# Nanobody mutations at the surface of a glutaredoxin domain

The nanobody covers a patch of acidic helices, hydrophobic side chains and exposed loop backbone on a glutaredoxin domain-containing protein from Bacillota. All structures and binding outcomes here are computed, not measured.

Target sequence: MQTRIADRKKFFKRKELHMKVVMYGTKACPDCVEAEEILKEKGIQYLYMEFSDNIGYLKRFLTLRDTNPIFDEVKENHWVGVPCFQFQDGSLSLDIDEVVKRAEEEA

Starting nanobody: QLQLVESGGGLVQAGGSMRLSCAASGSIIFSRVGWHRQAPGKQRELVAAIVRGRTDYDDSVKGRFTISRDNTKNTVYLQMNSLKVEDTAVYYCARSLSIDGQYLYYWGQGTQVTVSS

Co-folded model of the target and the binder:
Amino acid sequence: MQTRIADRKKFFKRKELHMKVVMYGTKACPDCVEAEEILKEKGIQYLYMEFSDNIGYLKRFLTLRDTNPIFDEVKENHWVGVPCFQFQDGSLSLDIDEVVKRAEEEA
Amino acid sequence: QLQLVESGGGLVQAGGSMRLSCAASGSIIFSRVGWHRQAPGKQRELVAAIVRGRTDYDDSVKGRFTISRDNTKNTVYLQMNSLKVEDTAVYYCARSLSIDGQYLYYWGQGTQVTVSS
């Protein structure tokens, strides 16, 4: 019992340490589904903050959305702004090509 | 910021052919890239788009125009055959990001295509 619990904690910690990008989105959005497929296809380690799993993920996204100018046109047009990607340095992108490019440069 | 530069436009006789190029300053492997055109006094309209391996064409150009991509050169092409006077327009390359089912467009400066009778 305790050994299995400790193994799970170690597994999750190692997975988080290897994450290249955090993806914000939802399964209800086809663009988010496609973006996740690309991340898997390219073997990019990611943490998916999927909004239906935890309201806290949506709250974190909204904080980013409301404080970053890359969302200005999105908010002006009353769009949600997903998929959205956050890199380890905290910077944001809406651009899957940029995500793939940065992951390949860091490899 | 990604830059798009169109080239290849000019004057051509009806029935002729022309190839437009759109060179991107960075990777467009997963991007939706398209050609739009705007004739005098009309709104800008989609002509053709390519995303990964899928293509989409306006009905008015199907069978005459071919969009293609060279990912090693970050370049998208529009091969225009059997040109008609009605194809006269400024042609714009556009990269779009798909955001919650909507398109956020980034435009090139445009290249004039003039088809003379």

Numbering is sequential along each chain, not by an antibody scheme. The binder's CDR1 gathers around target Asp97, CDR2 reaches target Glu41, and CDR3 spans target Asp31, Leu94, Asp95 and the loop from Trp79 to Val82. Each mutant is built on, and compared with, the best design so far, called the reference.

## R95K

R95K in CDR3 is predicted to stabilize the complex and becomes the reference. Lysine keeps arginine's salt bridges to target Asp95 and Asp97, while binder Ser27 gains packing against Asp97. The smaller charged group may fit this acidic pair more comfortably.

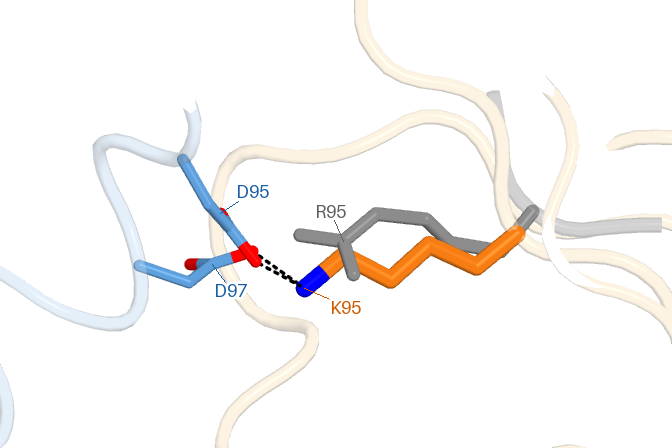
R95K beside target Asp95 and Asp97, with the old side chain gray, the new one orange and target residues blue. Each close-up shows one of several predicted models, with close polar atoms joined by dashes; only those that persist from model to model count as bonds in the text.

## I99F

I99F in CDR3 is predicted to be strongly deleterious. The ring keeps isoleucine's contacts with target Gly81 and Leu94 and adds Trp79 and Val82. However, binder Asp100 loses hydrogen bonds to the backbone of target Val80 and Gly81, suggesting that the extra bulk displaces it.

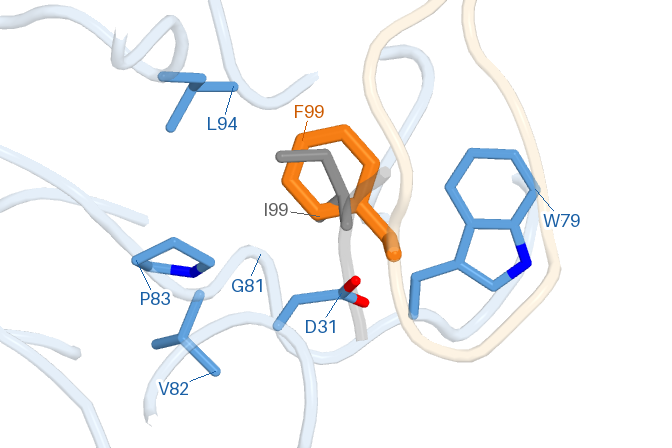
I99F among target Trp79, Gly81, Val82 and Leu94.

## I28L and F30Y

Together, I28L and F30Y in CDR1 are predicted to be neutral, so the reference stands. Leucine, like isoleucine, only grazes target Asp97. Tyrosine preserves the packing against target Ile38 and Val100 and trades Lys42 for Asp97, so either ring seems to suit this surface.

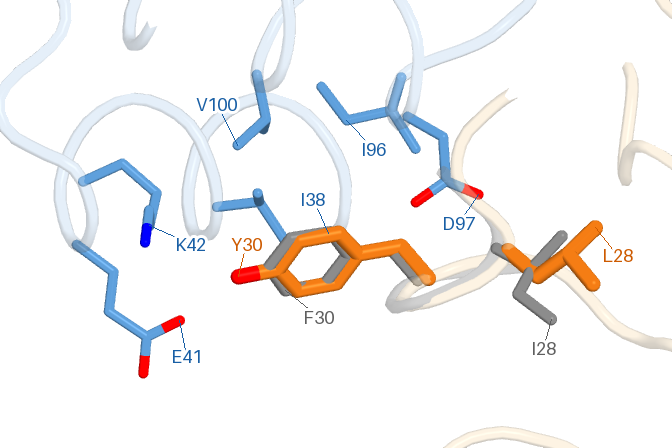
I28L and F30Y near target Ile38, Lys42, Asp97 and Val100.

## I29N

I29N in CDR1 has essentially no predicted effect and is not kept. Both residues hydrogen-bond to target Asp97 through their backbone, which may explain why the side chain matters little.

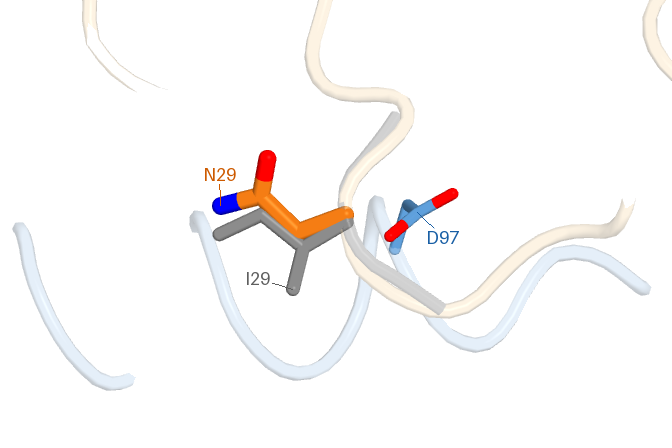
I29N beside target Asp97.

## I28H and S31R

The predicted effect of I28H with S31R in CDR1 is negative. Binder Arg31 replaces serine's side-chain hydrogen bond to target Asp97 with a salt bridge, but approaches the like charge of target Lys42. Histidine merely brushes target Asp95 and Lys101. Binder Ser27 and Ile29 lose their hydrogen bonds to Asp97, possibly outweighing the new bridge.

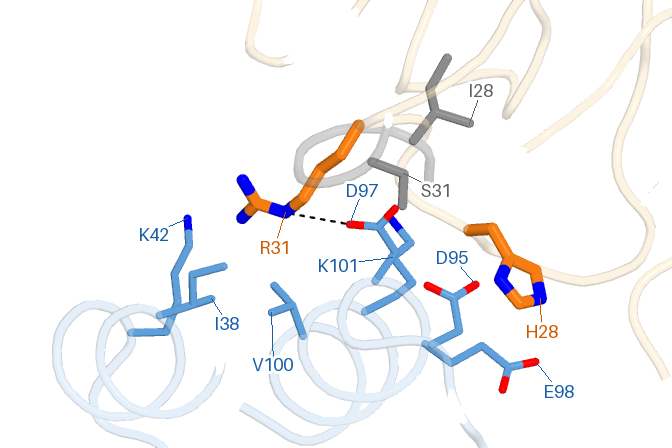
I28H and S31R near target Lys42, Asp95, Asp97 and Lys101.

## S31R

S31R alone is predicted to destabilize the complex greatly. Arginine now bridges to target Glu34 and lies against Ile96, while the side-chain hydrogen bonds from binder Ser31 and Ser27 to target Asp97 disappear. A salt bridge elsewhere seems a poor substitute for these close polar contacts.

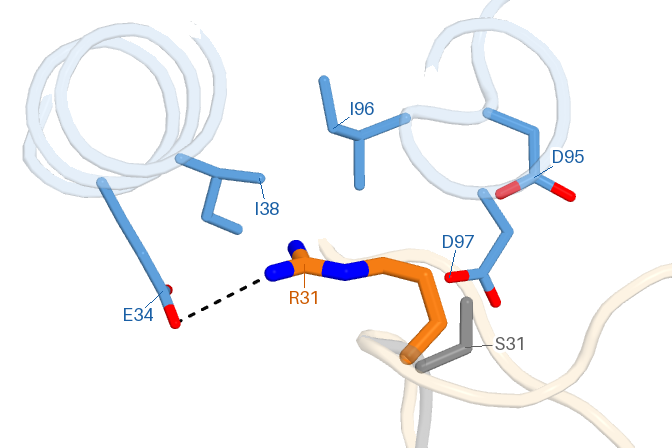
S31R near target Glu34, Ile96 and Asp97.

## R52G and D100F

Combining R52G in CDR2 with D100F in CDR3 is predicted to be deleterious. Glycine removes the salt bridge to target Glu41. Phenylalanine gains packing against target Ala28 and Cys29, but cannot make aspartate's side-chain hydrogen bonds to the backbone of target Val80, Gly81 and Val82. Either loss could be responsible.

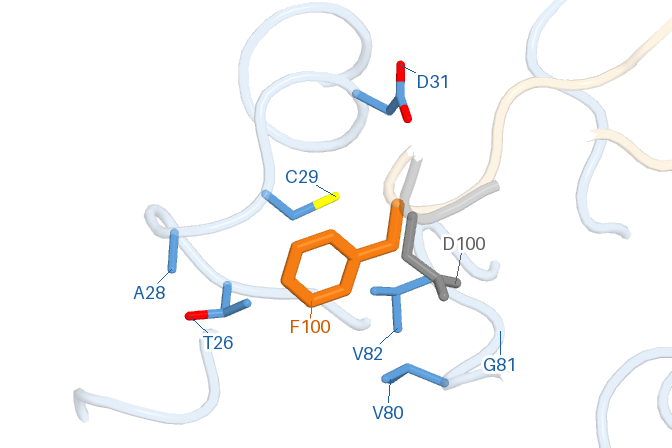
D100F among target Ala28, Cys29, Val80 and Val82.

## L97F

For L97F in CDR3, the predicted effect is strongly negative. Both side chains rest against target Leu94 and Asp95, so the contacts do not explain the result. A rigid ring may simply fit less well.

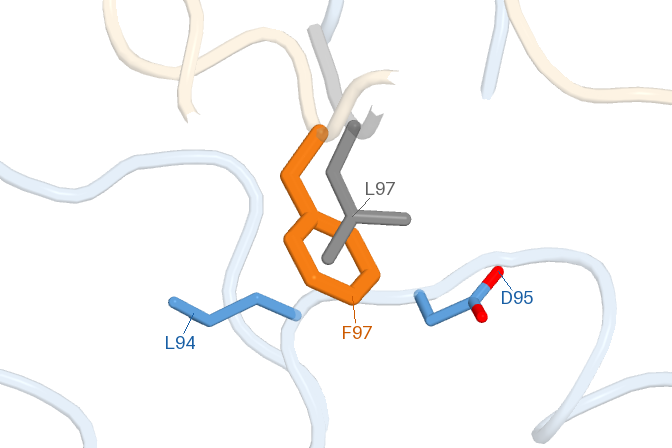
L97F against target Leu94 and Asp95.

## S31K

S31K in CDR1 is predicted to be highly deleterious. Lysine touches target Ile96 but gives up serine's hydrogen bonds to target Asp97, and binder Ser27 and Ile29 lose theirs too. As with arginine, a long side chain appears to disrupt this site despite its complementary charge.

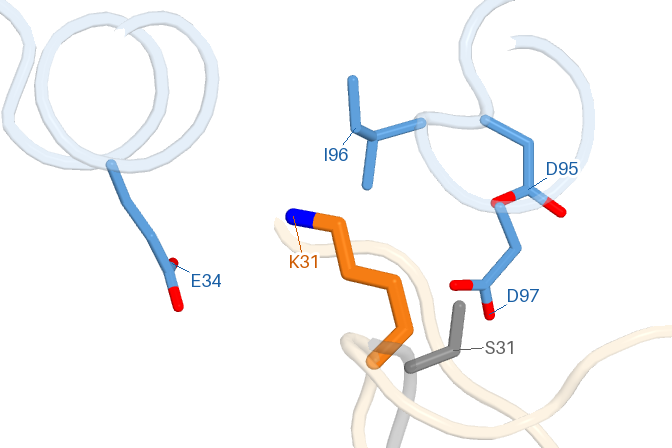
S31K near target Ile96 and Asp97.

## Q102N

Q102N in CDR3 is predicted to be beneficial and joins R95K in the reference. Asparagine retains glutamine's packing against target Trp79 and adds a hydrogen bond to it, while binder Asp100 gains packing against target Val82. The shorter side chain probably positions its amide better.

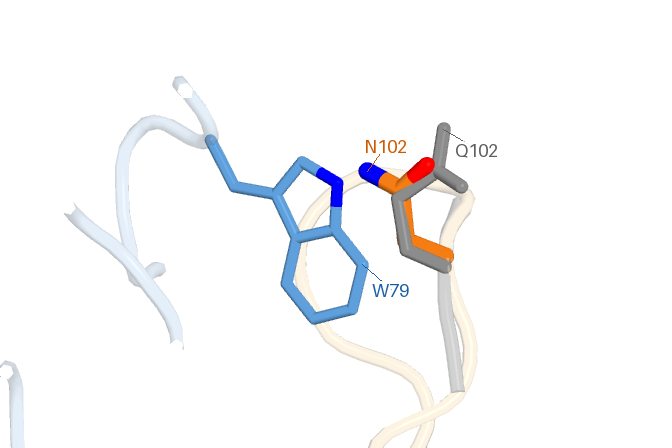
Q102N beside target Trp79.

## D100V

D100V in CDR3 is predicted to destabilize the complex severely. Valine contacts only target Cys29, losing all of aspartate's hydrogen bonds to target Asp31, Val80, Gly81 and Val82. Binder Ile99 and Gly101 also lose contacts, suggesting that this stretch of CDR3 loosens.

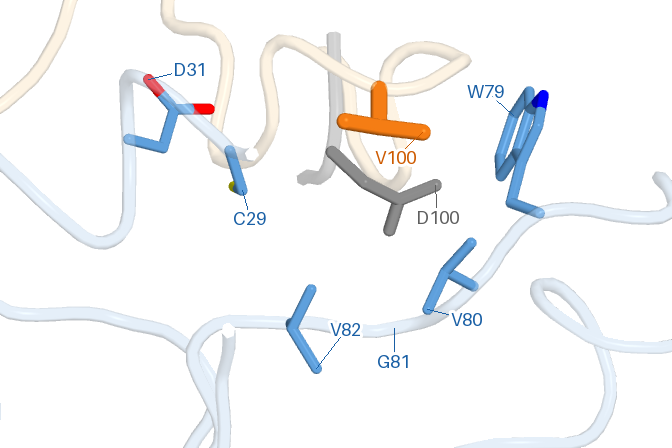
D100V near target Cys29, Asp31 and Val80 through Val82.

## I29N on the Q102N background

I29N, applied to the updated reference, is again predicted to be neutral and is left out. The backbone hydrogen bond to target Asp97 persists with either side chain.

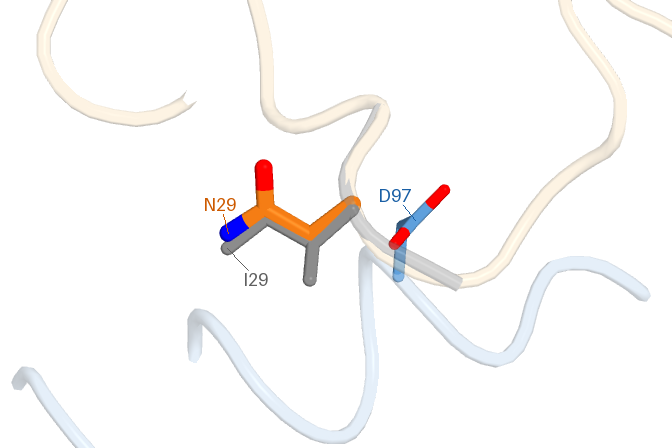
I29N next to target Asp97.

## I99R

I99R in CDR3 has a large negative predicted effect. Arginine leaves target Gly81, spreads across Trp79 and Val82, and hydrogen-bonds to the backbone of Pro83 and Leu94. Meanwhile, binder Asp100 loses its packing against target Val80 and its hydrogen bond to Gly81. As with phenylalanine, a larger residue seems to gain contacts at its neighbor's expense.

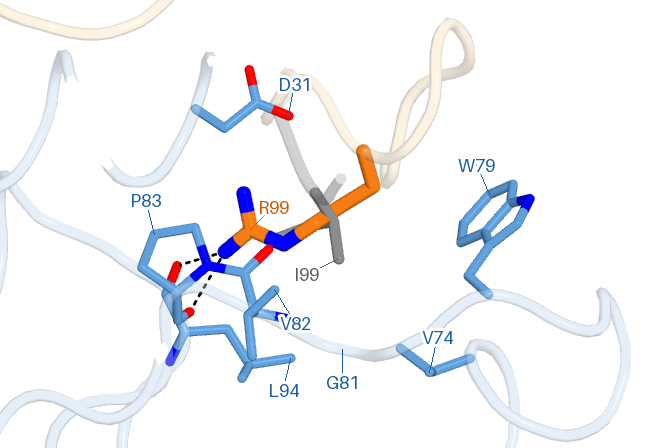
I99R among target Trp79, Val82, Pro83 and Leu94.

## F30R

F30R in CDR1 is predicted to be strongly deleterious. Arginine forms a salt bridge with target Glu41, but sits near the positive Lys42 and loses the ring's contact with Val100. Hydrogen bonds from binder positions 27, 29 and 30 to target Asp97 also vanish, so the ring may help seat CDR1.

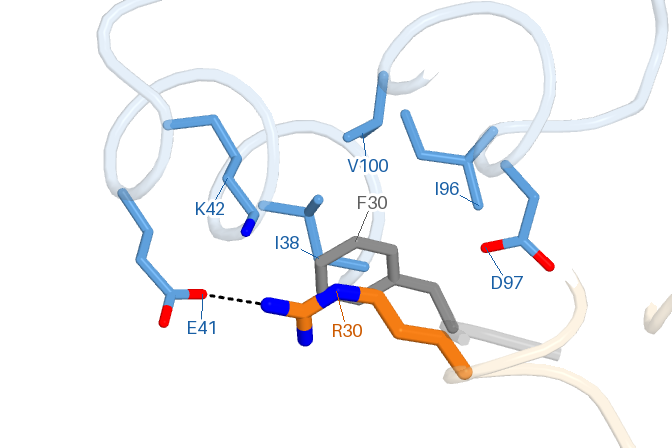
F30R near target Ile38, Glu41, Lys42 and Val100.

## D100L

The predicted effect of D100L in CDR3 is sharply negative. Leucine keeps the main-chain hydrogen bonds to target Asp31 and Val82 and lies against Cys29, Val80 and Val82, while binder Ile99 shifts off target Gly81 and Leu94. Every replacement of Asp100 loses the carboxylate's bonds to the target backbone, a likely common cause.

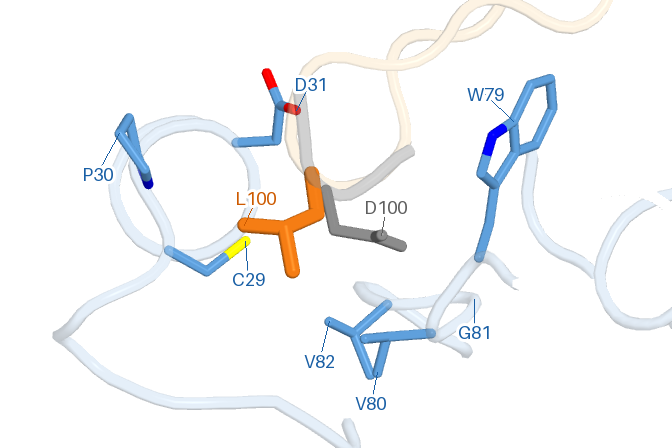
D100L among target Cys29, Asp31, Val80 and Val82.

## I28P and S31N

I28P with S31N in CDR1 is predicted to destabilize the complex. Proline packs against target Asp97, Glu98 and Lys101, where isoleucine made little contact. However, asparagine lacks serine's side-chain hydrogen bond to Asp97, and binder Ser27 and Ile29 lose their bonds to it. The effects of the two mutations cannot be separated.

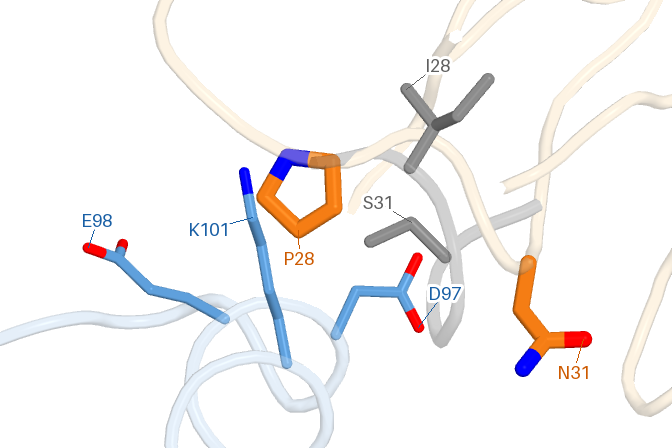
I28P and S31N near target Asp97, Glu98 and Lys101, with the old binder superposed on the new pose.

## F30Y and S96A

F30Y in CDR1 with S96A in CDR3 is predicted to stabilize the complex, and both are kept. Tyrosine retains the packing against target Ile38 and Val100 and the backbone bond to Asp97, but leaves Lys42. Neither serine nor alanine at binder position 96 contacts the target consistently. The contacts do not explain the gain, and neither mutation is tested alone.

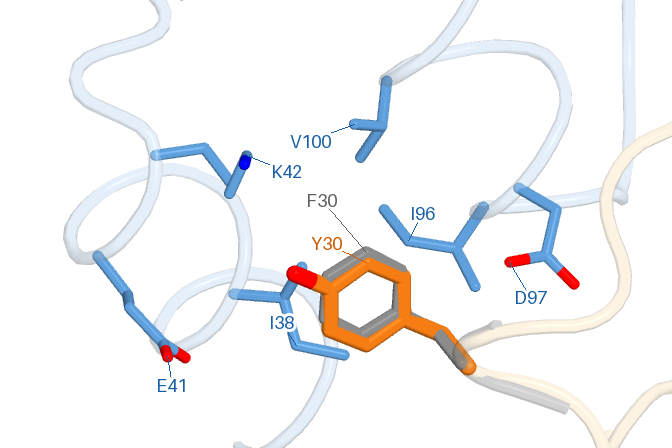
F30Y near target Ile38, Lys42, Asp97 and Val100.

## Final design: F30Y, R95K, S96A and Q102N

The best design carries these four mutations. Its interface is modelled with confidence, and its complex is predicted to be far more stable than the starting one.

Final sequence: QLQLVESGGGLVQAGGSMRLSCAASGSIIYSRVGWHRQAPGKQRELVAAIVRGRTDYDDSVKGRFTISRDNTKNTVYLQMNSLKVEDTAVYYCAKALSIDGNYLYYWGQGTQVTVSS

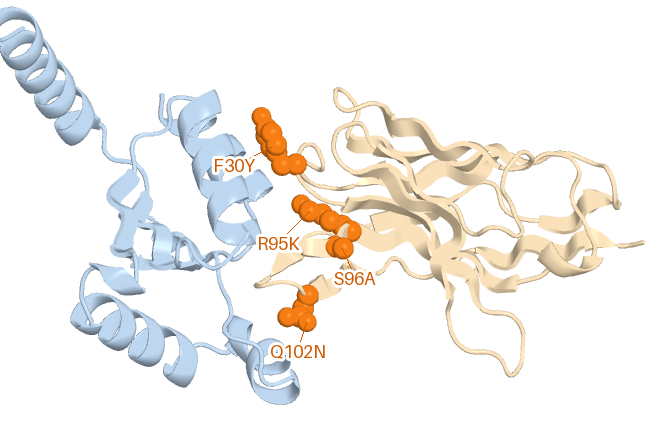
The final complex, with the target pale blue, the binder pale orange and the side chains of F30Y, R95K, S96A and Q102N as orange spheres.

## What this target wants from a binder

The predictions favor preserving two hydrogen-bond networks. In CDR1, binder Ser27, Ser31 and the backbone of positions 29 to 31 surround target Asp97. In CDR3, the carboxylate of binder Asp100 engages the target backbone from Val80 to Val82.

Around these networks, they favor an aromatic residue at binder position 30 against target Ile38 and Val100, lysine at 95 for target Asp95 and Asp97, and asparagine at 102 for target Trp79. The aliphatic binder residues Leu97 and Ile99 suit target Leu94. Binder Arg52 pairs with target Glu34 and Glu41, although its contribution is not isolated, and position 29 accepts isoleucine or asparagine.

The predictions disfavor long cationic side chains at binder positions 30 and 31, extra bulk at 97 and 99, and hydrophobic replacements at 100. New contacts are best avoided when they cost hydrogen bonds in either network.